# Nanobody replacements at the surface of an HPF/RaiA family protein

The target is an HPF/RaiA family ribosome-associated protein from Uliginosibacterium sp.

Target sequence: MRTIIHSKDLEVDDVLREHIERRTLMSFSRLGERISRIEIFLSDLNGPRGGVDKHCKIEVHLTNLPLAVLDDLDSDVIRLVDRALARTTRLVSKRLERAQQVHRHRFSAEARFA

Starting nanobody, numbered sequentially along the chain: QVQLQESGGGLVQAGGSLRLSCTASGRTSSISIMGWFRQAPGKEREFVATVDVDEDYTDYADSVKGRFTISRDNAKNTVYLQMNSLKPEDTAVYYCAAVARGSYLPYNYKVYWGQGTQVTVSS

Predicted starting complex, target first:
Amino acid sequence: MRTIIHSKDLEVDDVLREHIERRTLMSFSRLGERISRIEIFLSDLNGPRGGVDKHCKIEVHLTNLPLAVLDDLDSDVIRLVDRALARTTRLVSKRLERAQQVHRHRFSAEARFA
Amino acid sequence: QVQLQESGGGLVQAGGSLRLSCTASGRTSSISIMGWFRQAPGKEREFVATVDVDEDYTDYADSVKGRFTISRDNAKNTVYLQMNSLKPEDTAVYYCAAVARGSYLPYNYKVYWGQGTQVTVSS
């Protein structure tokens, strides 16, 4: 499982990079065989009022399933990343569970008619 | 092409309650998350609360946990912020925000902001 971190108008120093990589590993290690790569896009947005808004998009490339994509927004980059990863883990886990159930159902039905 | 309209702000005594509303109009099916930010005089805008429009998932800034509750009514494209046990430090302009669903293109996202509603908590 590869993790790729992209940034725009936001510095990803060593501390932030280590945090993201550690949290990503903790969040997805049990699902790693089903995940080909994770891409994390961080950017610093200036809202219409000139705030310090940060955006995070997470793309999870899954084996034989559609791309999982999730967006989040926060003023604190650590909270943003932690929440976006937690939400993405839930999304991916649900998709993998649904895919396993569908696969088992089709396989059982085919064996019954063989 | 999403417009956000806040309402429900006002003046309240410390310990009181207010309920903010944010109604989205336009291409609302593109929205994946809605939430609230606030900006006090002389301070940076800060996150308050968020709700995922597809999942029953919410999150809060530490300063408001246990006092504020975010909820949504998808039929009305409306998000609510119930603010209880209000403190003078909650005084701010509260902004609604909405984030569009992601796409495959890098940094291809859209964030929409309301014009804000004033909340003033007197001691």
């Amino acid at each position: 499982m590869r993790t790729i971190i992209h940034s725009k108008d936001l510095e990803v120093d060593d501390v932030l990079r280590e945090h993201i990589e550690r949290r990503t590993l903790m969040s997805f290690s049990r699902l790693g065989e089903r995940i080909s790569r994770i891409e994390i896009f961080l950017s610093d947005l200036n809202g219409p009022r000139g705030g310090v808004d940060k955006h995070c998009k997470i793309e999870v490339h899954l084996t034989n399933l559609p791309l999982a994509v999730l967006d989040d927004l926060d003023s604190d980059v650590i909270r943003l990343v932690d929440r976006a990863l937690a939400r993405t883990t839930r999304l991916v886990s649900k998709r993998l569970e649904r895919a396993q159930q569908v696969h088992r159902h089709r396989f059982s039905a085919e064996a019954r008619f063989a | 092409q999403v417009q956000l309209q806040e309402s429900g702000g006002g003046l309240v005594q410390a310990g009181g309650s207010l309920r903010l509303s944010c109604t989205a109009s336009g291409r609302t099916s593109s929205i994946s998350i809605m939430g609230w930010f606030r900006q006090a005089p002389g301070k940076e805008r800060e996150f308050v609360a968020t709700v995922d429009v597809d999942e029953d998932y919410t999150d809060y800034a530490d300063s408001v946990k246990g006092r504020f509750t975010i909820s949504r009514d998808n039929a009305k494209n409306t998000v609510y912020l119930q603010m209880n046990s209000l403190k003078p430090e909650d005084t701010a302009v509260y902004y609604c925000a909405a984030v569009a669903r992601g796409s495959y293109l890098p940094y291809n996202y859209k964030v929409y902001w309301g014009q804000g509603t004033q909340v003033t908590v007197s001691s």

All structures and binding changes described here are computed predictions, not laboratory measurements.

## CDR1, CDR2 and the base of CDR3

Round 1 replaces binder Ile33 and Tyr57 with Val, and the modelled variant is seemingly a much weaker binder than the starting design. Ile33 in CDR1 rests against target Asp72, while Tyr57 in CDR2 lies on target helix residues Arg83 and Arg87. The shorter side chains may cover too little surface, but no reliable complex emerges to show this.

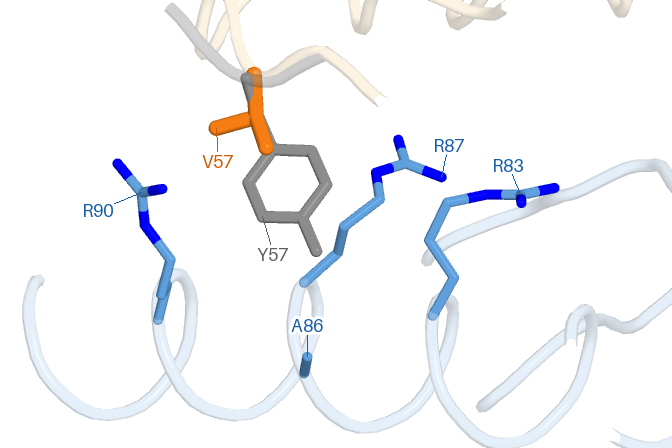
Tyr57 to Val, overlaid on the earlier pose near target Arg83 and Arg87, with the old side chain gray, the new one orange and target residues blue. The close-ups each come from a single predicted structure, whose polar contacts are dashed; a bond that most other predictions lack is treated as absent in the text.

In round 2, when Val99 to Trp is introduced into the current lead, still the starting design, predicted binding is weakened. Val99 in CDR3 touches target Leu73, whereas Trp99 meets target Leu25 and Ser29 in a different binding pose. The bulky indole may not fit the original site.

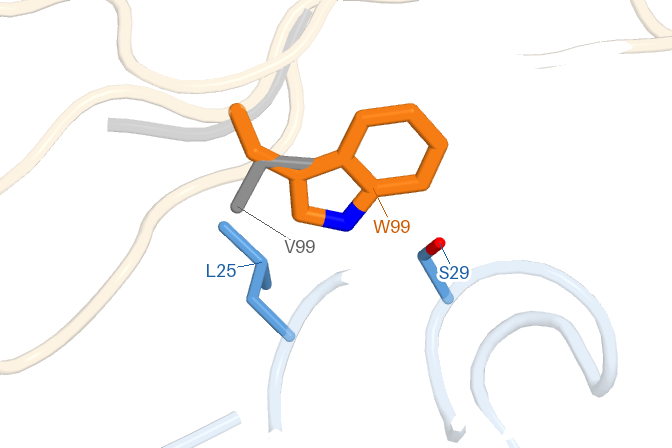
Val99 to Trp near target Leu25 and Ser29, with the old binder overlaid on the new pose.

## CDR3 along the target's strands

For round 3, calculations indicate that Tyr107 to Trp, Tyr109 to Asp and Val111 to Ser together strongly disfavor complex formation. In the lead, Tyr107 lies on a patch around target Phe41, Tyr109 hydrogen bonds to target Ser43, and Val111 contacts target Leu45 and Leu73. The variant has no dependable pose. Small polar groups at 109 and 111 plausibly remove useful nonpolar surface, though no replacement is isolated.

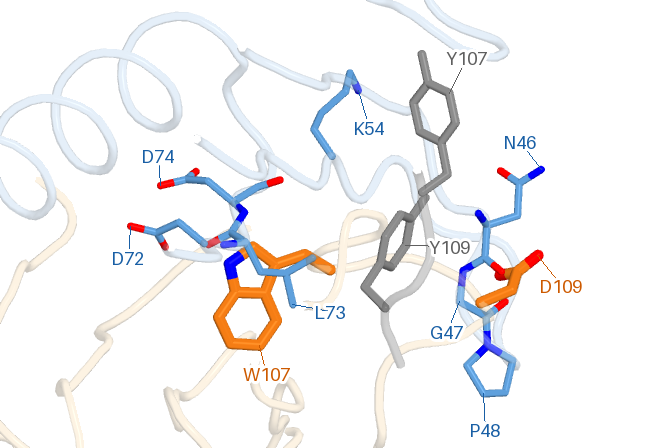
Tyr107 to Trp and Tyr109 to Asp, overlaid on the earlier pose with target Lys54, Asp72 and Leu73.

Round 4 assesses Ser103 to Gly, Leu105 to Pro and Pro106 to Leu, and predicted binding is far weaker than that of the current lead. Binder residues 103 and 105 originally hydrogen bond through their backbone to target Lys57, and Pro106 touches target Phe41. Moving a proline and adding a glycine could reshape this loop, but the resulting complex is too uncertain to interpret.

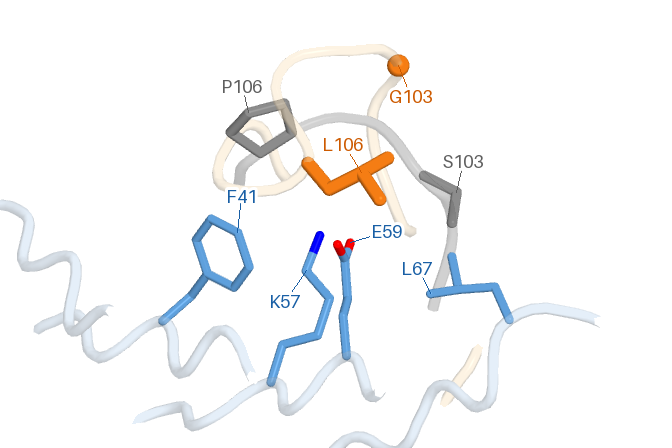
Pro106 to Leu and Ser103 to Gly near target Phe41 and Lys57.

In round 5, the predicted effect of Gly102 to Ser is a large reduction in binding. The backbone of Gly102 hydrogen bonds to target Asp71, and the serine variant finds no convincing placement. The loop may need a backbone shape or close approach that glycine permits.

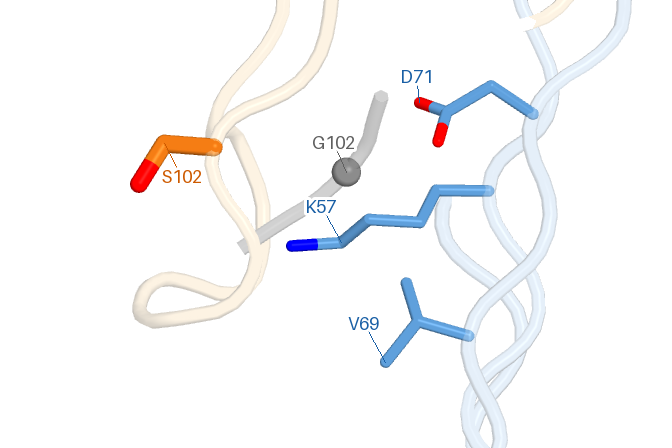
Gly102 to Ser, overlaid on the earlier pose near target Lys57, Val69 and Asp71.

The round 6 variant, with Tyr57 to Lys and Tyr107 to Arg, is expected to associate far less readily than the current lead. The original rings sit beside target Arg83 and Arg87, and target Lys8, respectively. Repulsion between positive charges is a reasonable inference, although no trustworthy pose supports it.

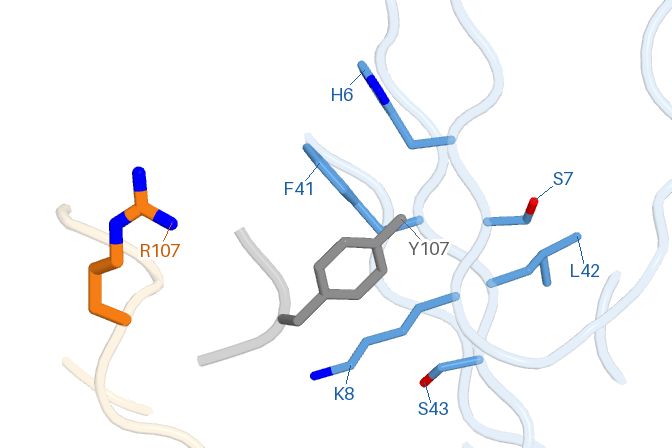
Tyr107 to Arg, overlaid on the earlier pose near target Lys8, Phe41 and Ser43.

Round 7 combines Tyr104 to Val with Tyr107 to Pro, and the modelled variant appears to be a much weaker binder. Its placement is unresolved. The replacements remove the rings that cover target Leu67 and the Phe41 patch, and proline also constrains the backbone, so several causes are possible.

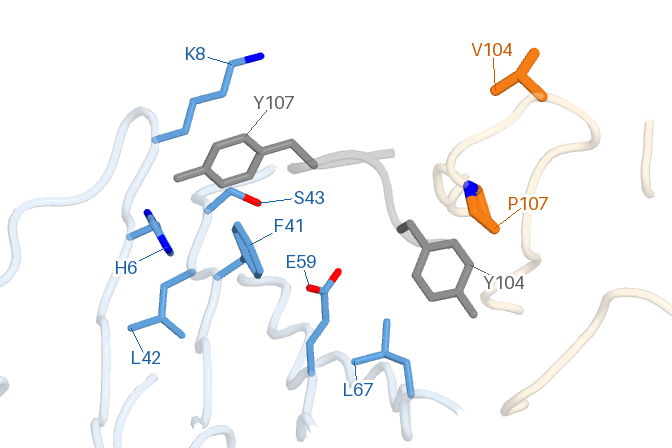
Tyr107 to Pro and Tyr104 to Val, overlaid on the earlier pose near target Phe41 and Leu67.

In round 8, when Tyr107 to Trp is introduced alone, predicted binding improves, and this variant becomes the current lead. Tyr107 contacts target Ser7, Lys8, Phe41 and Ser43 and hydrogen bonds to the Ser7 backbone. Trp107 gives up that bond but extends to target His6 and Leu42. Ring coverage thus seems more valuable here than the hydroxyl, and Trp107 by itself does not account for round 3.

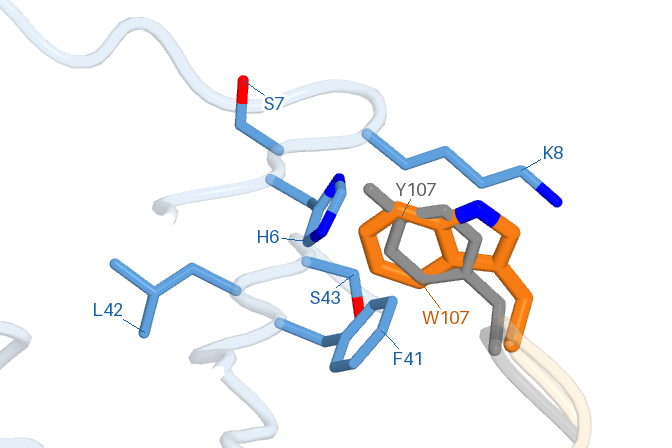
Tyr107 to Trp against target His6, Ser7, Lys8, Phe41, Leu42 and Ser43.

## CDR3 and the neighboring loops

For round 9, calculations indicate that Asp52 to Glu, Leu105 to Arg and Trp107 to Phe strongly disfavor the complex. In the lead, Asp52 in CDR2 forms a salt bridge with target Arg87, and the Leu105 backbone bonds to target Lys57. A longer acid could misalign the bridge, and arginine could repel the lysine. Without a credible pose, neither idea can be checked.

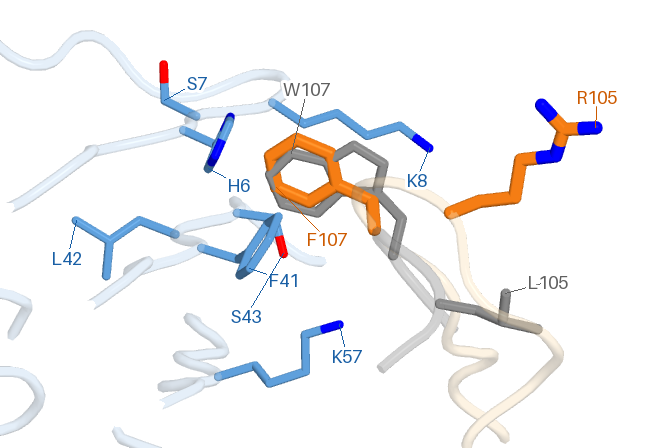
Trp107 to Phe and Leu105 to Arg near target Phe41 and Lys57.

Round 10 examines Ser32 to Trp with Leu105 to Trp, and computed binding falls far below that of the current lead. Ser32 in CDR1 only grazes target Asp71 and Arg87, while Leu105 sits by target Lys57. Either indole might crowd the interface, and the variant does not settle into a defined complex.

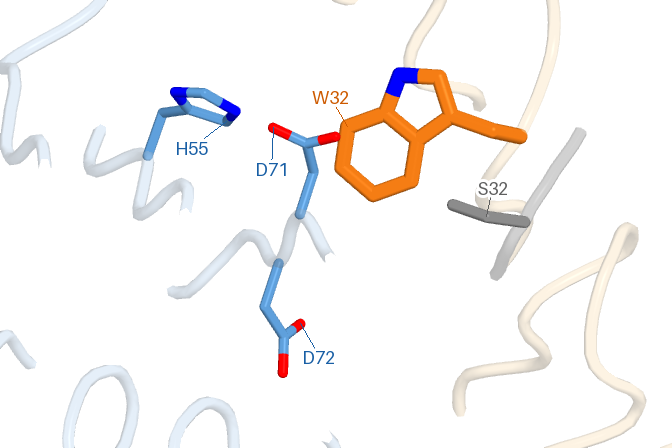
Ser32 to Trp near target His55, Asp71 and Asp72.

In round 11, the predicted effect of Tyr104 to Ser with Trp107 to Phe is neutral, so the lead is retained. Ser104 trades packing against target Leu67 for marginal contact with target Lys57, Glu59 and Leu67. Phe107 keeps the strand patch apart from target Leu42. In this combination, the ring at 104 appears dispensable.

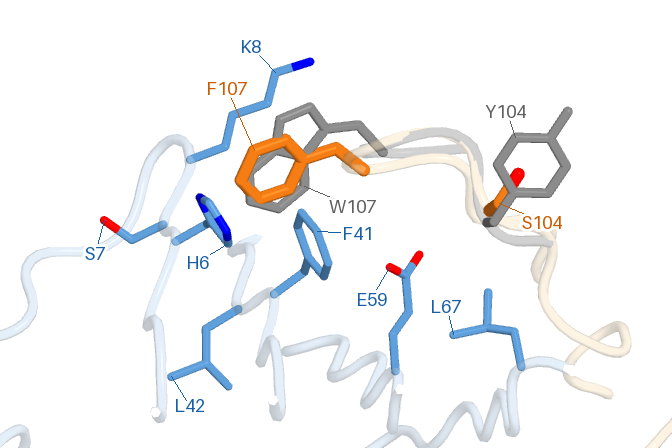
Trp107 to Phe and Tyr104 to Ser near target Phe41, Glu59 and Leu67.

The round 12 variant, carrying Tyr57 to Asp, Leu105 to Asn and Trp107 to Phe, is predicted to associate less readily than the current lead. Asp57 exchanges packing on target Arg83, Ala86 and Arg87 for salt bridges with target Arg90 and Lys94. Asn105 loses the backbone bond to target Lys57, while Phe107 stays on its patch. The pose shifts, and binder Arg45 loses its salt bridge to target Asp53. The new charge pairs apparently do not offset the combined changes.

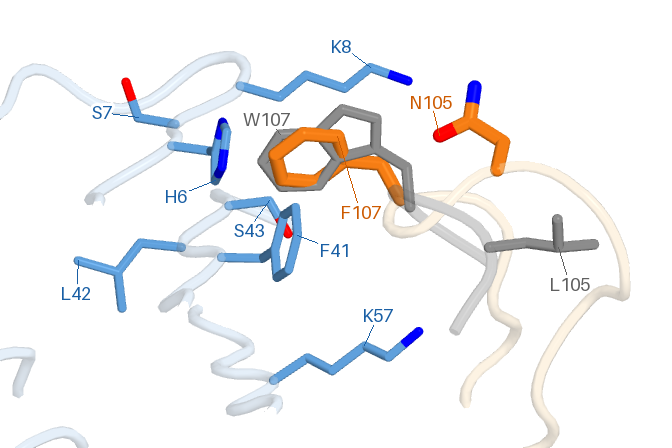
Trp107 to Phe and Leu105 to Asn near target Phe41, Ser43 and Lys57.

Round 13 introduces Tyr104 to Asn, and the modelled variant is seemingly a weaker binder. Asn104 gives up packing on target Leu67 and only brushes that residue and target Lys57 and Glu59, while binder Asp52 gains packing on target Arg87. Ser104 makes the same faint contacts in the neutral round 11, so contacts do not explain the difference.

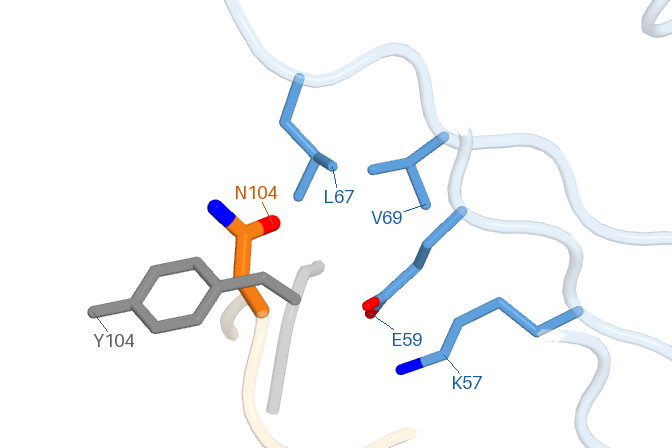
Tyr104 to Asn near target Lys57, Glu59, Leu67 and Val69.

In round 14, when Ala97 to Leu, Leu105 to Val and Tyr109 to Phe enter the current lead, predicted binding is greatly weakened. Ala97, at the base of CDR3, lies just within reach of target Leu73, where leucine may be too large. Valine could disturb the backbone bond to target Lys57, and Phe109 lacks the hydroxyl that bonds to target Ser43. No reliable pose distinguishes these possibilities.

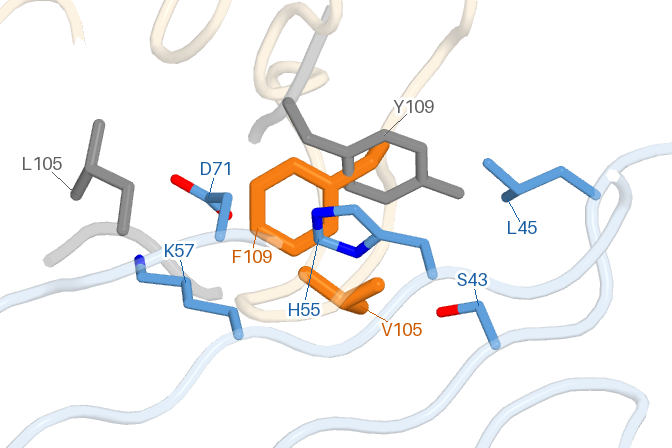
Tyr109 to Phe and Leu105 to Val near target Ser43, His55 and Lys57.

For round 15, calculations indicate that Ile33 to Thr, Glu55 to Asp and Pro106 to Gln strongly disfavor association, leaving no well-defined complex. Threonine offers less nonpolar surface to target Asp72, and the shorter acid in CDR2 may miss the salt bridge to target Lys94. Pro106 contacts target Phe41 and Lys57 only lightly but may brace the loop. The individual contributions remain unknown.

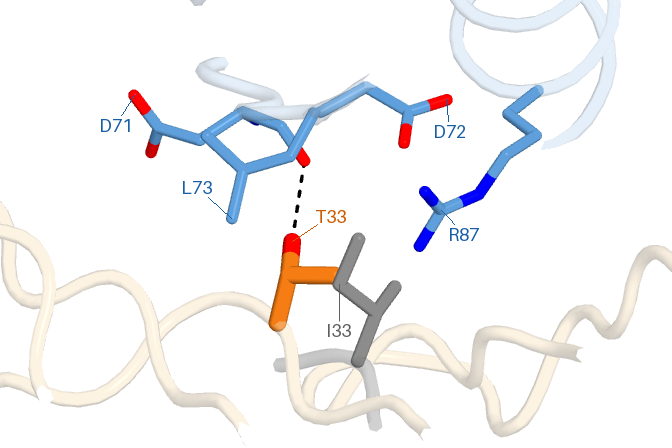
Ile33 to Thr near target Asp71, Asp72, Leu73 and Arg87.

## The helix face and the strand patch

Round 16 assesses Ile33 to Leu with Tyr57 to Ile, and predicted binding is stronger, making this variant the current lead. Leu33 reaches target Asp71 as well as Asp72. Ile57 leaves target Arg83 and Ala86 to lie against Arg87, Arg90 and Leu91, where the leucine and the arginines' aliphatic stems plausibly suit it.

The pose shifts as well. Binder Ser32 gains a hydrogen bond to target Asp71, and framework Phe37 and Arg45 settle on target Val52, giving up target Asp74 and Asp53, respectively. Similar changes accompany the decline in round 12, so the shift alone is unlikely to explain the gain. Neither replacement can be credited separately.

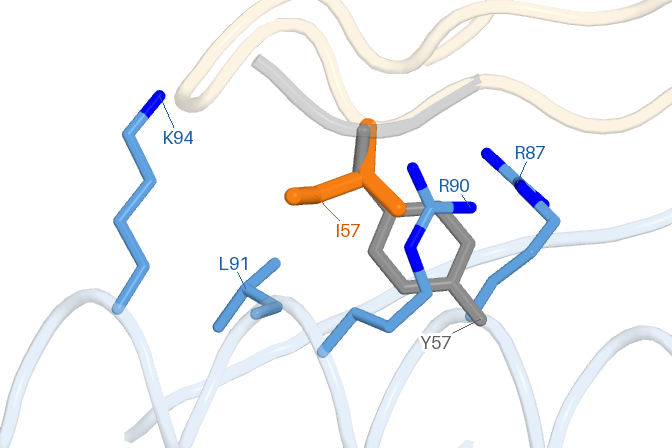
Tyr57 to Ile near target Arg87, Arg90, Leu91 and Lys94, with the old binder overlaid on the new pose.

In round 17, the computed effect of Trp107 to Phe is neutral, and the lead keeps tryptophan. Phe107 loses target Leu42 but still covers target His6, Ser7, Lys8, Phe41 and Ser43. The smaller ring seems sufficient, which suggests that the declines in rounds 9 and 12 involve the accompanying replacements.

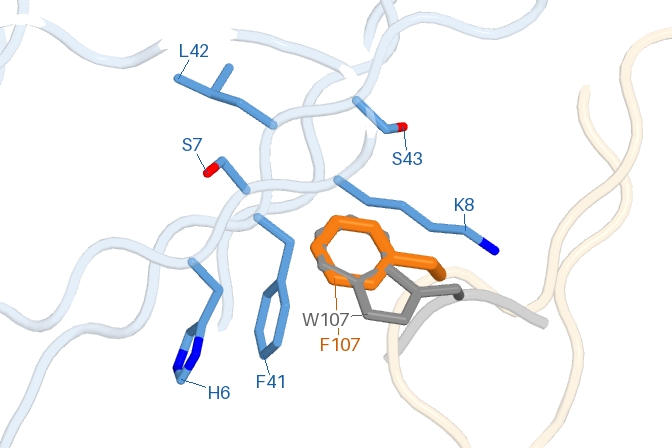
Trp107 to Phe against target His6, Ser7, Lys8, Phe41, Leu42 and Ser43.

The round 18 variant, with Val99 to Glu, Tyr109 to Trp and Val111 to Thr, is expected to associate far less readily than the current lead. Both valines contact target Leu73, and Val99 also meets target His55 and Asp71, so glutamate could place an acid beside another acid. Trp109 lacks the hydroxyl that bonds to target Ser43. These remain inferences, as the variant cannot be placed with confidence.

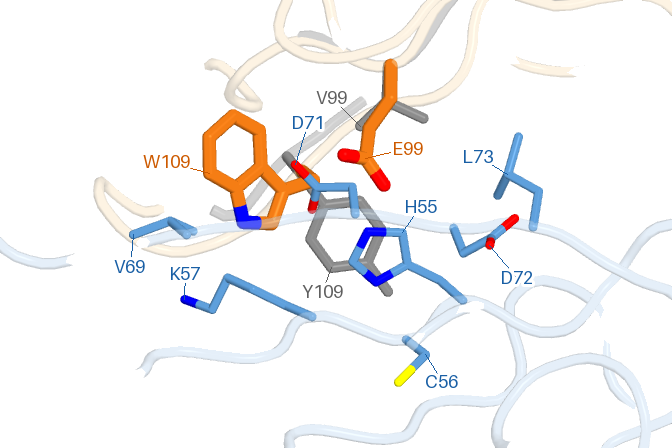
Val99 to Glu and Tyr109 to Trp, overlaid on the earlier pose near target His55, Asp71 and Leu73.

Round 19 combines Ser32 to Thr, Thr58 to Asp and Trp107 to Phe, and the modelled variant is seemingly a stronger binder, becoming the current lead. Thr32 preserves the hydrogen bond to target Asp71, and Phe107 holds the strand patch except for target Leu42. Asp58 in CDR2 keeps the backbone bond to target Arg90 and adds a salt bridge to it. Binder Asp52 and Ile57 also gain contact with target Leu70, while binder Val99 and Arg101 lose target Asp71 and Val69, respectively. The new salt bridge is a plausible contributor, but it is not tested alone.

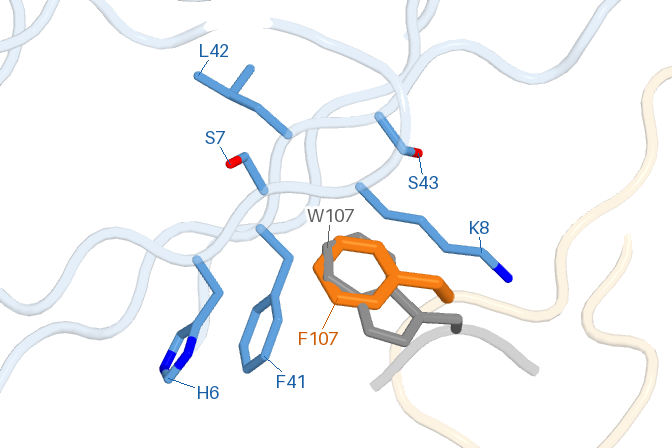
Trp107 to Phe beside target His6, Lys8, Phe41 and Ser43.

## The complete interface

The round 19 variant is the best design overall, with a confidently modelled interface and much stronger predicted binding than the start. It carries Ser32 to Thr, Ile33 to Leu, Tyr57 to Ile, Thr58 to Asp and Tyr107 to Phe.

Final sequence: QVQLQESGGGLVQAGGSLRLSCTASGRTSSITLMGWFRQAPGKEREFVATVDVDEDIDDYADSVKGRFTISRDNAKNTVYLQMNSLKPEDTAVYYCAAVARGSYLPFNYKVYWGQGTQVTVSS

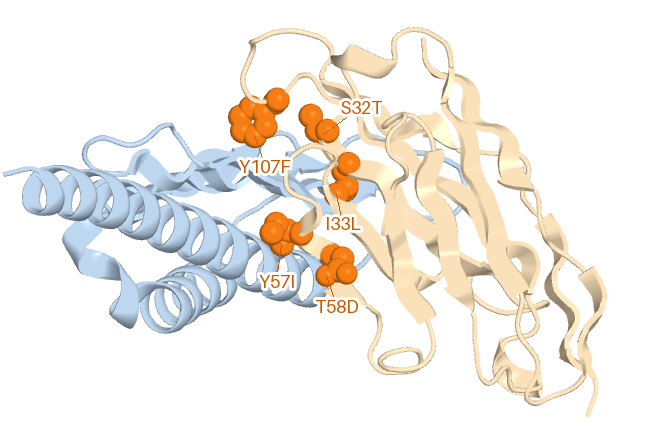
The whole final complex, with the target pale blue, the binder pale orange and side chains that differ from the start as orange spheres.

On the target's strands, the predictions favor Trp or Phe at binder position 107, covering the patch around target Phe41. The best design also keeps Tyr109 against target His55 and Lys57, and compact nonpolar Val99 and Val111 on target Leu73. In CDR1, a small hydroxyl side chain at 32 bonds to target Asp71, with Leu33 packed alongside. Framework Phe37, Arg45 and Trp113 cover target Val52.

On the basic helix, the predictions favor a nonpolar residue flanked by acids. Binder Ile57 lies against target Arg87, Arg90 and Leu91, while Asp58 pairs with target Arg90 and Glu55 with target Lys94, Arg95 and Arg98.

The clearest replacements to avoid, each predicted to weaken binding on its own, are Gly102 to Ser, Val99 to Trp and Tyr104 to Asn. Combinations that alter binder Leu105 or Pro106, replace Tyr109, make Val111 polar or add positive charge near the target's basic residues are also disfavored, although those rounds do not single out one cause.